# A minibinder for a YceI family protein, step by step

A methionine offers its flexible, oily side chain from a loop of the target, a YceI family protein from Bacteroidota. The starting design, an 82-residue helical minibinder, gathered several hydrophobic residues around it. All structures and binding changes here were computed, not measured.

Target sequence: MKSKSGWLTTLLLIAATSLVLAQQNVGGGQAKKWIISKNSSLSVNGTTNVNKFSCAVPNYDQVDTLTLSKSKTDNGIILSGSVTLSINAFDCHNSGMTSQLRKTLNEKQFPVLRIKFLSLNKMPVLNAKAEAITGLVEIKIAGVSKRFEVNYQITQTDQKNIRLLGSRYVNFSDFNLVPPSKLGGMIKARDQLSVDFQLNMTVMN

Starting binder: NGPFKGVFEELDALSEFHKDNPELRQVIKEFKEFLEVFEAELNAAGSGEEKEKVREKYEEKKLEYLKQMSDYVPYTPEDLAQ

Predicted complex (target, then binder):
């Protein structure tokens, strides 16, 4: 068994190199590119002391992509790209609440909300069964940027279609915003919000 | 002068803005009558602890009225003038 170690070691190194390159080319070495479809959406959900509110952008009007790749430096998983939403595209299904959201978010000075994708905690498997995964994003609202860990559910429903559901609690105060109030403070939005989004995406190979 | 003066003014503006909604206007009227009783008891309470007991006493009824009106109350009074 030891008498062939030099020749077998050379063949194992060549084979191991080939397997590593093949795996990197298939699973980690090549960027995967996903186009965000128009039927993608985002909602901001919150509560007051007396009711709940939900404000949504029901469609995505930009042409944007997400790119999944592997970092050369530390083998970390990069999810990159941005989602940009006009504040005036939010609909709270109540004209007073919709106007209130725009004022609270200072739309006149900061007309967009941005989510910048940064990383995933692992390489997603991408199959029909939904997979729970986490990732880092940077959210910019009203001129303030903060990083958050987002909980994702990711599914590839067929060869061309990927769904990414993202969810995260944030606070108005994370962005130096004050929760709105009415009637001398008798109706007051709570600081905590849920940001929930659905990205329906098409594979670009 | 009262702790609810600004609130009464907002409720008056809300009622006028919704003059074509008699059910809402009745709720606003009843809420104003409720607030008058609540304000009278707050003013009669001598200590901060006694005032807090008054607030606790009326909290559930206050929230019931606020829930009925919550979808109609704008961010600022200027929104009613538009």
């Amino acid at each position: 068994m030891k008498s062939k170690s030099g020749w077998l070691t050379t063949l194992l190194l060549i084979a191991a190199t080939s397997l590593v390159l093949a795996q990197q080319n298939v699973g980690g070495g090549q960027a995967k590119k996903w186009i965000i479809s128009k039927n993608s959406s985002l909602s901001v959900n919150g509560t007051t002391n007396v009711n709940k509110f939900s404000c949504a952008v029901p469609n995505y009007d930009q042409v944007d992509t997400l790119t999944l790749s592997k970092s050369k430096t530390d083998n970390g998983i990069i999810l990159s790209g941005s989602v940009t939403l006009s504040i005036n595209a939010f609909d709270c299904h109540n004209s007073g609440m919709t106007s209130q959201l725009r004022k609270t978010l200072n739309e006149k000075q900061f007309p967009v909300l941005r989510i910048k994708f940064l990383s995933l905690n692992k390489m997603p498997v991408l199959n029909a069964k939904a997979e729970a995964i986490t990732g880092l994003v940077e959210i910019k609202i009203a001129g303030v940027s903060k990083r958050f860990e987002v909980n994702y559910q990711i599914t590839q429903t067929d060869q061309k279609n990927i769904r990414l559901l993202g969810s995260r609690y944030v606070n108005f105060s994370d962005f130096n915003l004050v929760p709105p109030s009415k009637l001398g403070g008798m109706i007051k939005a709570r600081d905590q919000l849920s940001v929930d989004f659905q990205l329906n995406m098409t594979v670009m190979n | 002068n009262g702790p609810f003066k600004g609130v009464f003014e907002e409720l008056d503006a809300l009622s006028e803005f919704h003059k074509d909604n008699p059910e809402l206007r009745q709720v606003i009227k009843e809420f104003k009558e409720f607030l008058e009783v609540f304000e009278a008891e707050l003013n009669a309470a001598g200590s901060g602890e006694e005032k807090e007991k008054v607030r606790e006493k009326y909290e559930e009824k206050k929230l019931e009225y606020l829930k009925q009106m919550s979808d109609y109350v704008p961010y600022t009074p200027e929104d009613l003038a538009q």

That methionine, Met186, met binder residues Phe4, Val7, Phe31, Leu35 and Leu66. Nearby, target Leu183 lay against binder helix 1, while the loop after binder helix 3 reached target Gln100, Lys103 and Lys182. Each step modified the running best, and its replacements were carried forward only where stated.

## Step 1: L63Y

Leu63, in binder helix 3, only grazed target Asn49 and Val50. With tyrosine there, predicted binding was about the same. The ring settled against Val50, but binder Leu35 lost target Met186, perhaps an even trade.

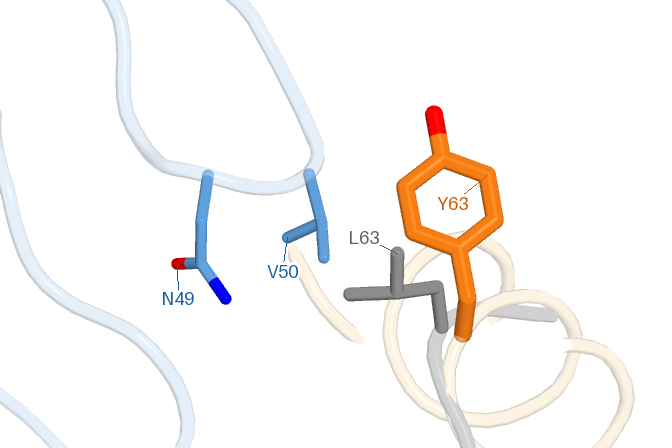
L63Y beside Asn49 and Val50, with the old side chain gray, the new one orange and target residues blue. In every panel, a dashed line is a polar contact in that particular model; the text counts only contacts that most of the models share.

## Step 2: Y75F

The binder's loop residue Tyr75 touched target Gln100, Pro180 and Lys182, hydrogen-bonding to the lysine through its backbone. Removing the hydroxyl hardly moved the ranking. Phe75 added target Met97 and Ser181, but the backbone bond and binder Leu35's contact disappeared. The hydroxyl seemed dispensable.

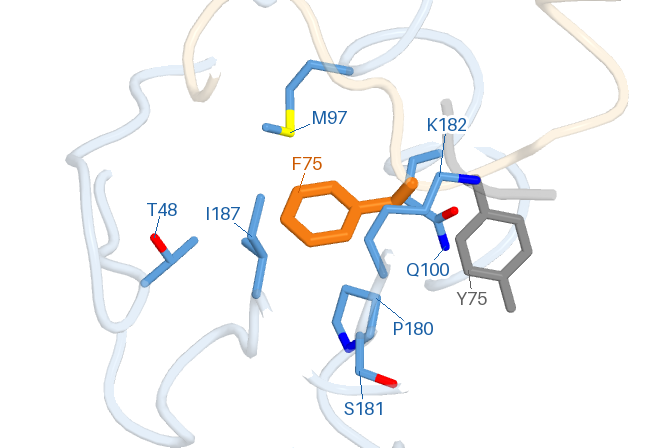
Y75F among target Met97, Gln100, Pro180, Ser181 and Lys182.

## Step 3: F4L+Y75D+D79E

In the binder's loops, Phe4 touched target Met186, Tyr75 lay against Gln100, Pro180 and Lys182, and Asp79 brushed Lys103. The modelled interaction held roughly steady. Leu4 and Glu79 found no lasting partners, but Asp75 formed a salt bridge with target Lys182, possibly offsetting the lost aromatic packing.

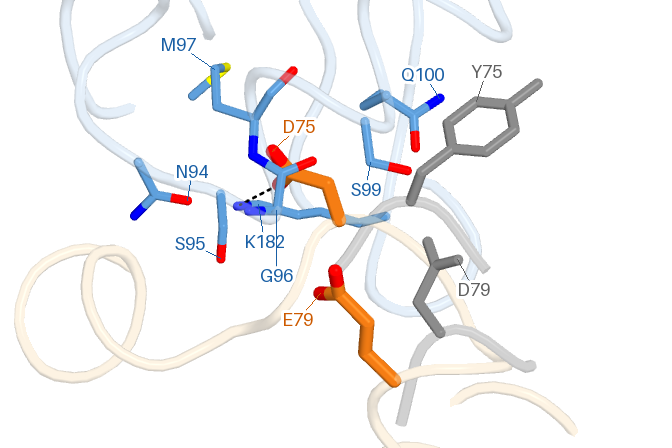
Y75D and D79E near target Gly96, Gln100 and Lys182.

## Step 4: S70A

Ser70, in binder helix 3, hydrogen-bonded to target Asn51. Alanine was predicted to strengthen binding, and this design became the running best. Ala70 rested against Asn51, binder Asp71 took over the hydrogen bond, and binder Glu78 paired with target Lys103. Losing the hydroxyl may have let the helix seat differently.

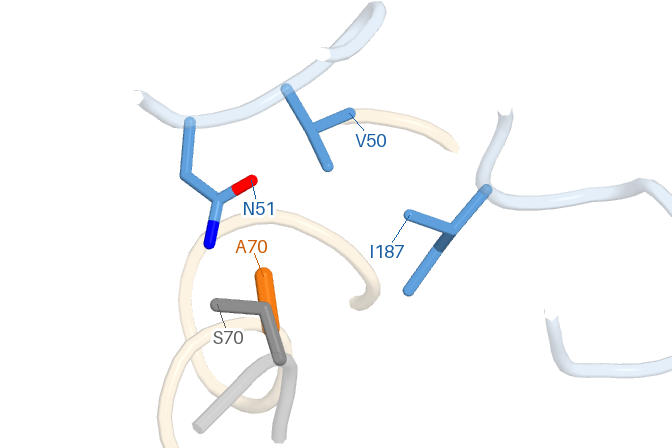
S70A beside target Val50, Asn51 and Ile187.

## Step 5: L66W+K67W+Y75A

In binder helix 3, Leu66 touched target Val50, Met186 and Ile187, and Lys67 touched Val50. Binder Tyr75 now covered target Gly96, Met97, Gln100 and Lys182. The variant ranked far worse and could not be placed reliably on the target. Two tryptophans may have crowded the interface while alanine removed loop packing.

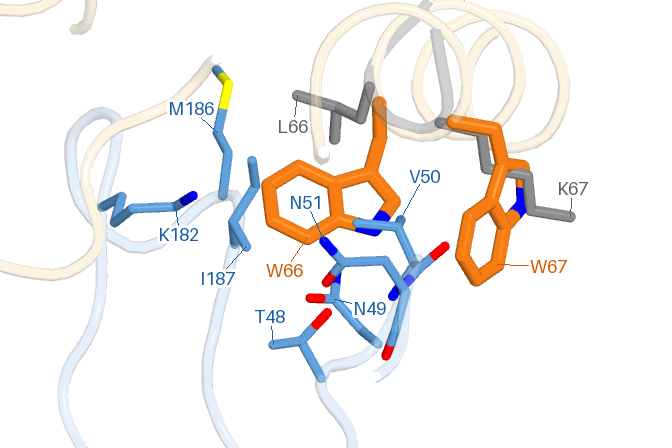
L66W and K67W laid onto the earlier design's pose, near target Val50, Met186 and Ile187.

## Step 6: F4L+E10Y+L66V

Binder Phe4 and Leu66 both touched target Met186, while Glu10, in helix 1, hydrogen-bonded to the backbone of target Leu183. Predicted binding weakened sharply. Val66 kept leucine's partners, but Leu4 and Tyr10 had no stable contacts, and binder Leu11 and Glu78 lost theirs. The binder's first helix may have loosened its hold.

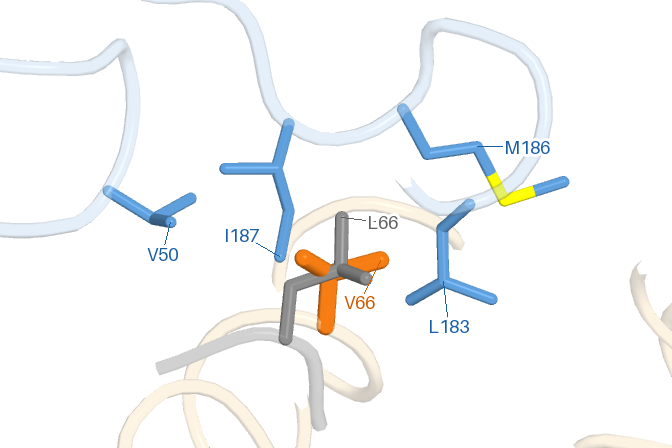
L66V facing target Val50, Met186 and Ile187.

## Step 7: P22E+P74W+Y75D

Pro22, in binder helix 2, had no regular partner. In the binder's loop, Pro74 skimmed target Gly96 and Lys182, part of the patch Tyr75 covered. The design was predicted to bind far better, and all three replacements entered the running best.

Trp74 spread across target Gly96, Met97, Gln100, Pro180, Ser181 and Lys182, while Asp75 hydrogen-bonded to the Gly96 backbone. Binder Glu22 stayed unengaged, and Glu78 lost its salt bridge. The broad indole ring, bridging a target helix and loop, is the likeliest contributor, though it was not tested alone.

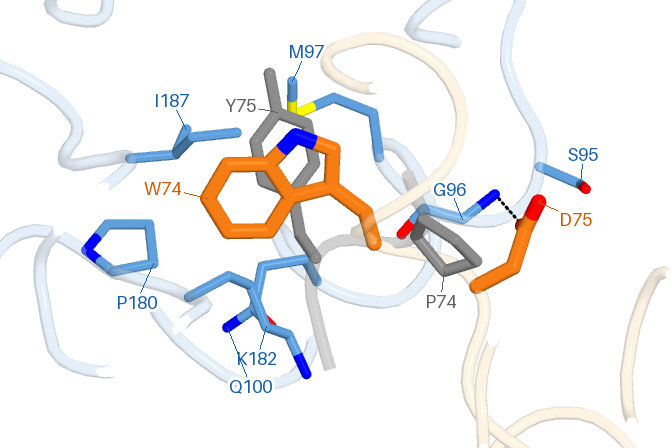
P74W and Y75D among target Gly96, Met97, Gln100, Pro180 and Lys182.

## Step 8: V7I+L66F+W74F

Val7, in binder helix 1, touched target Leu183 and Met186, Leu66 touched Met186 and Ile187, and Trp74 bridged helix and loop. The modelled interaction got much weaker. Ile7 kept its partners and Phe66 added target Val50, but binder Phe74 and Asp75 both lost Gly96. A smaller ring at 74 or crowding at 7 or 66 could be responsible.

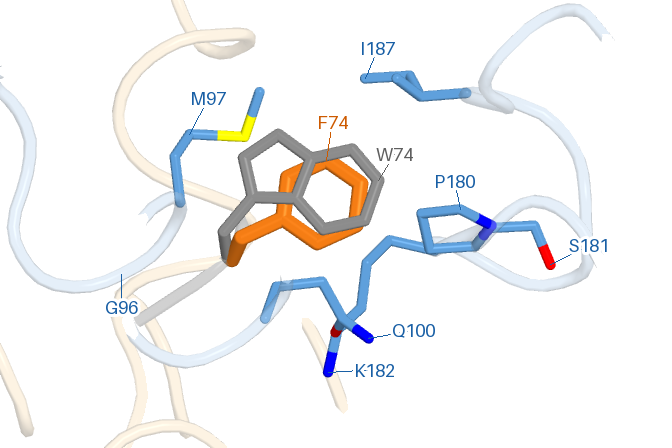
W74F against target Gly96, Met97, Gln100 and Lys182.

## Step 9: F4Y

Phe4, in the binder's opening loop, leaned on target Met186. Tyrosine ranked about level with it. The contact survived and binder Leu35 rejoined Met186, suggesting that either ring suits the methionine.

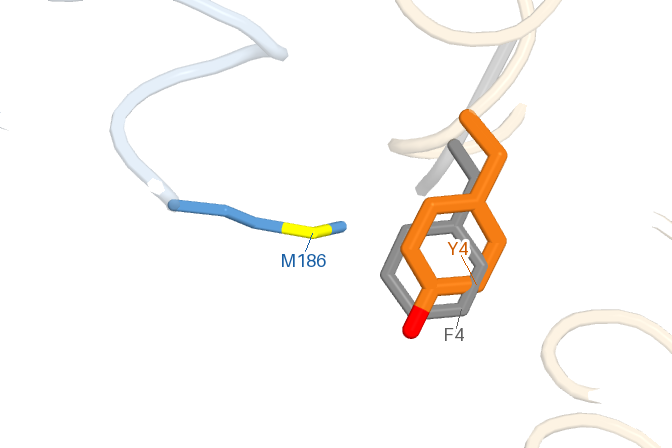
F4Y beside target Met186.

## Step 10: E10D

Binder Glu10 lay against target Leu183 and hydrogen-bonded to the backbone of Leu183 and Gly184. Shortening it left predicted binding essentially unchanged. Asp10 scarcely reached either residue, so those bonds were apparently not essential, at least with the negative charge retained.

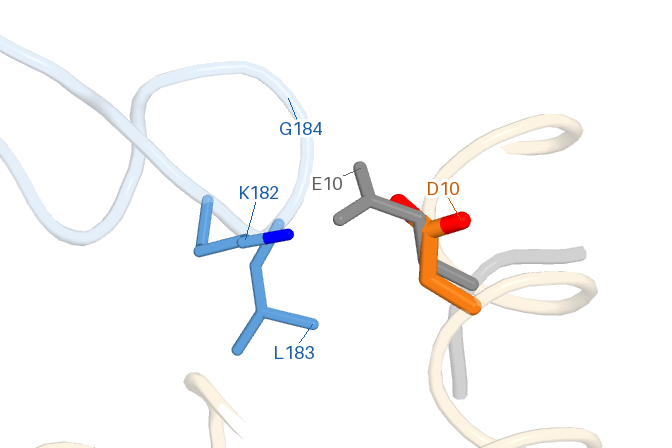
E10D near target Leu183 and Gly184.

## Step 11: D71K+V73I+L80E

In binder helix 3, Asp71 hydrogen-bonded to target Asn51 and Asn94, and Val73 touched Lys182, Leu183 and Ile187. Binder loop residue Leu80 had no lasting contact. The ranking stayed much the same. Lys71 kept only the backbone bond to Asn94, Ile73 kept valine's partners, and Glu80 remained free. The bond to Asn51 therefore looked optional.

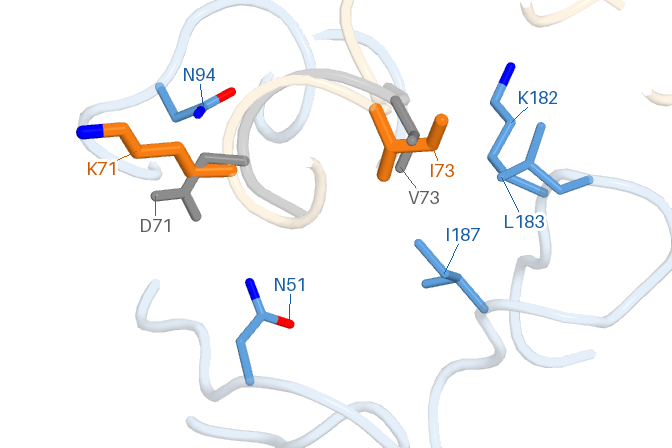
V73I and D71K near target Asn51, Asn94, Leu183 and Ile187.

## Step 12: V7F

Binder Val7 nestled against target Leu183 and Met186. Phenylalanine was predicted to weaken binding. It kept both partners and added Gly184, so lost contacts cannot explain the result. The ring may have been too bulky to fit comfortably.

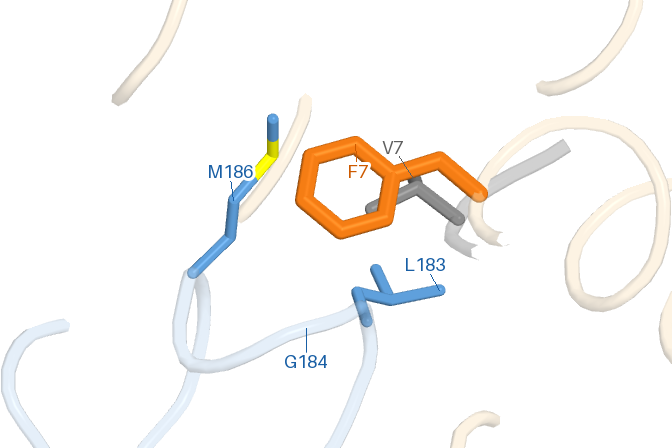
V7F against target Leu183, Gly184 and Met186.

## Step 13: E10K+F31Y+K62R

Binder Glu10 bonded to the target loop's backbone, Phe31 in helix 2 touched target Met186, and Lys62 in helix 3 grazed it. This combination ranked far worse. Tyr31 and Arg62 behaved like their predecessors, but Lys10 touched Leu183 and Gly184 without hydrogen bonds, and binder Val7 lost Leu183. Since Asp10 had shed those bonds harmlessly, positive charge near target Lys182 is a more plausible cause, though unproven.

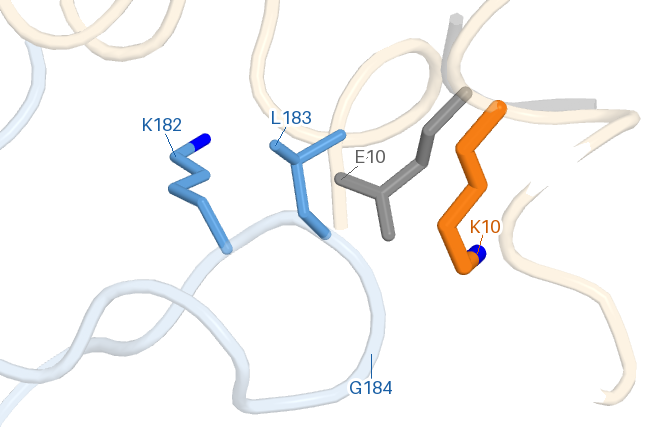
E10K near target Lys182, Leu183 and Gly184.

## Step 14: E10F+L66I+D79Y

Binder Glu10 held the backbone of target Leu183 and Gly184, Leu66 met Met186 and Ile187, and Asp79 brushed Ser99 and Lys103. The variant was predicted to bind much worse. Phe10 kept only packing against Leu183, Ile66 added target Val50, and Tyr79 was unengaged. Binder Ala70 and Asp71 lost target Asn51. Removing the acid at 10 or repacking helix 3 may have hurt.

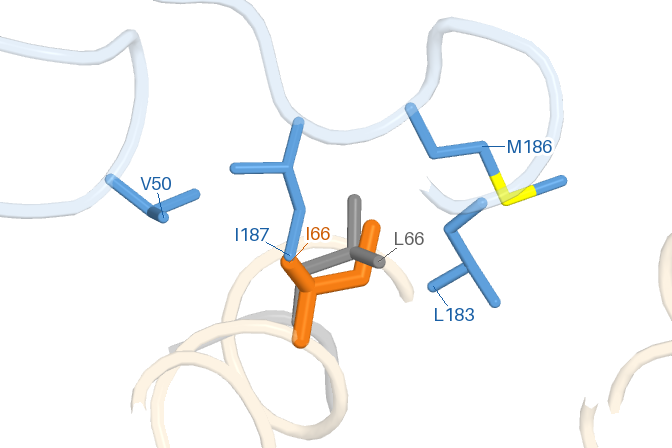
L66I facing target Val50, Met186 and Ile187.

## Step 15: E36K+A70K+D75A

Glu36, in binder helix 2, had no steady partner, Ala70 touched target Asn51, and Asp75 bonded to target Gly96. The modelled interaction changed little. Lys36 stayed free, Lys70 still met Asn51, and the Ala75 backbone bonded to target Lys182. Evidently position 70 need not be small, nor position 75 acidic.

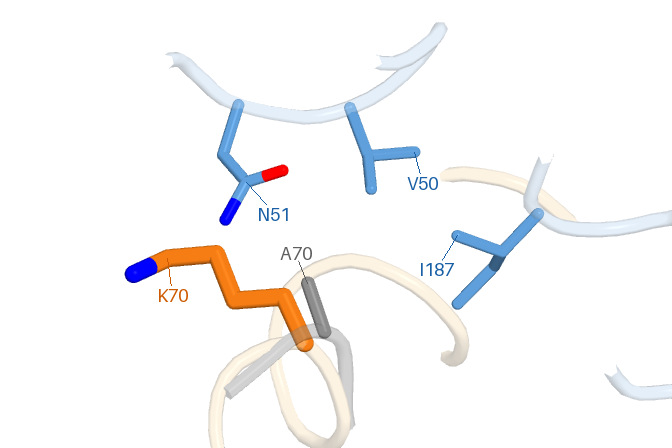
A70K beside target Val50, Asn51 and Ile187.

## Step 16: D79S

The binder's loop residue Asp79 lightly touched target Ser99 and Lys103. Serine made no appreciable difference to predicted binding. It merely skimmed target Ser95, Gly96 and Ser99, consistent with a peripheral position.

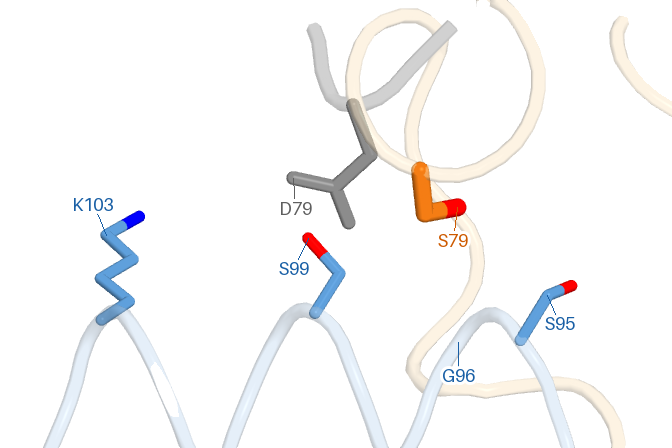
D79S near target Ser95, Gly96, Ser99 and Lys103.

## What this target wants from a binder

The overall best was the design from step 7, carrying P22E+S70A+P74W+Y75D. It ranked far better than the start, with a confidently predicted interface.

Final binder: NGPFKGVFEELDALSEFHKDNEELRQVIKEFKEFLEVFEAELNAAGSGEEKEKVREKYEEKKLEYLKQMADYVWDTPEDLAQ

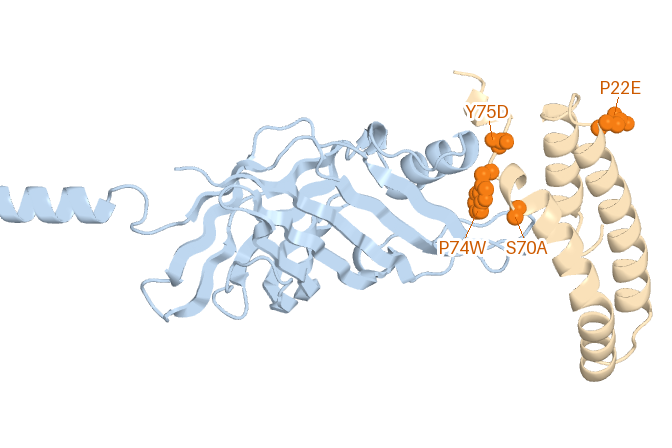
The final complex, with the target pale blue, the binder pale orange and side chains that differ from the start as orange spheres.

The predictions favor a hydrophobic cradle for target Leu183, Met186 and Ile187, built from binder Phe4, Val7, Leu11, Phe31, Leu66 and Val73, with tyrosine tolerated at 4 and isoleucine at 73. They also favor tryptophan at binder position 74, spanning the target's Gly96 helix and Lys182 loop, although it arrived with other replacements. Alanine outranked serine at 70, opposite target Asn51, and either acidic residue served at 10. Binder positions 71, 75 and 79 were permissive.

The clearest thing to avoid is a bulky ring at binder position 7. Every design with lysine or an aromatic residue at 10, a substitute for Leu66, or phenylalanine at 74 also ranked far worse, but these came in combinations, so their individual costs remain uncertain.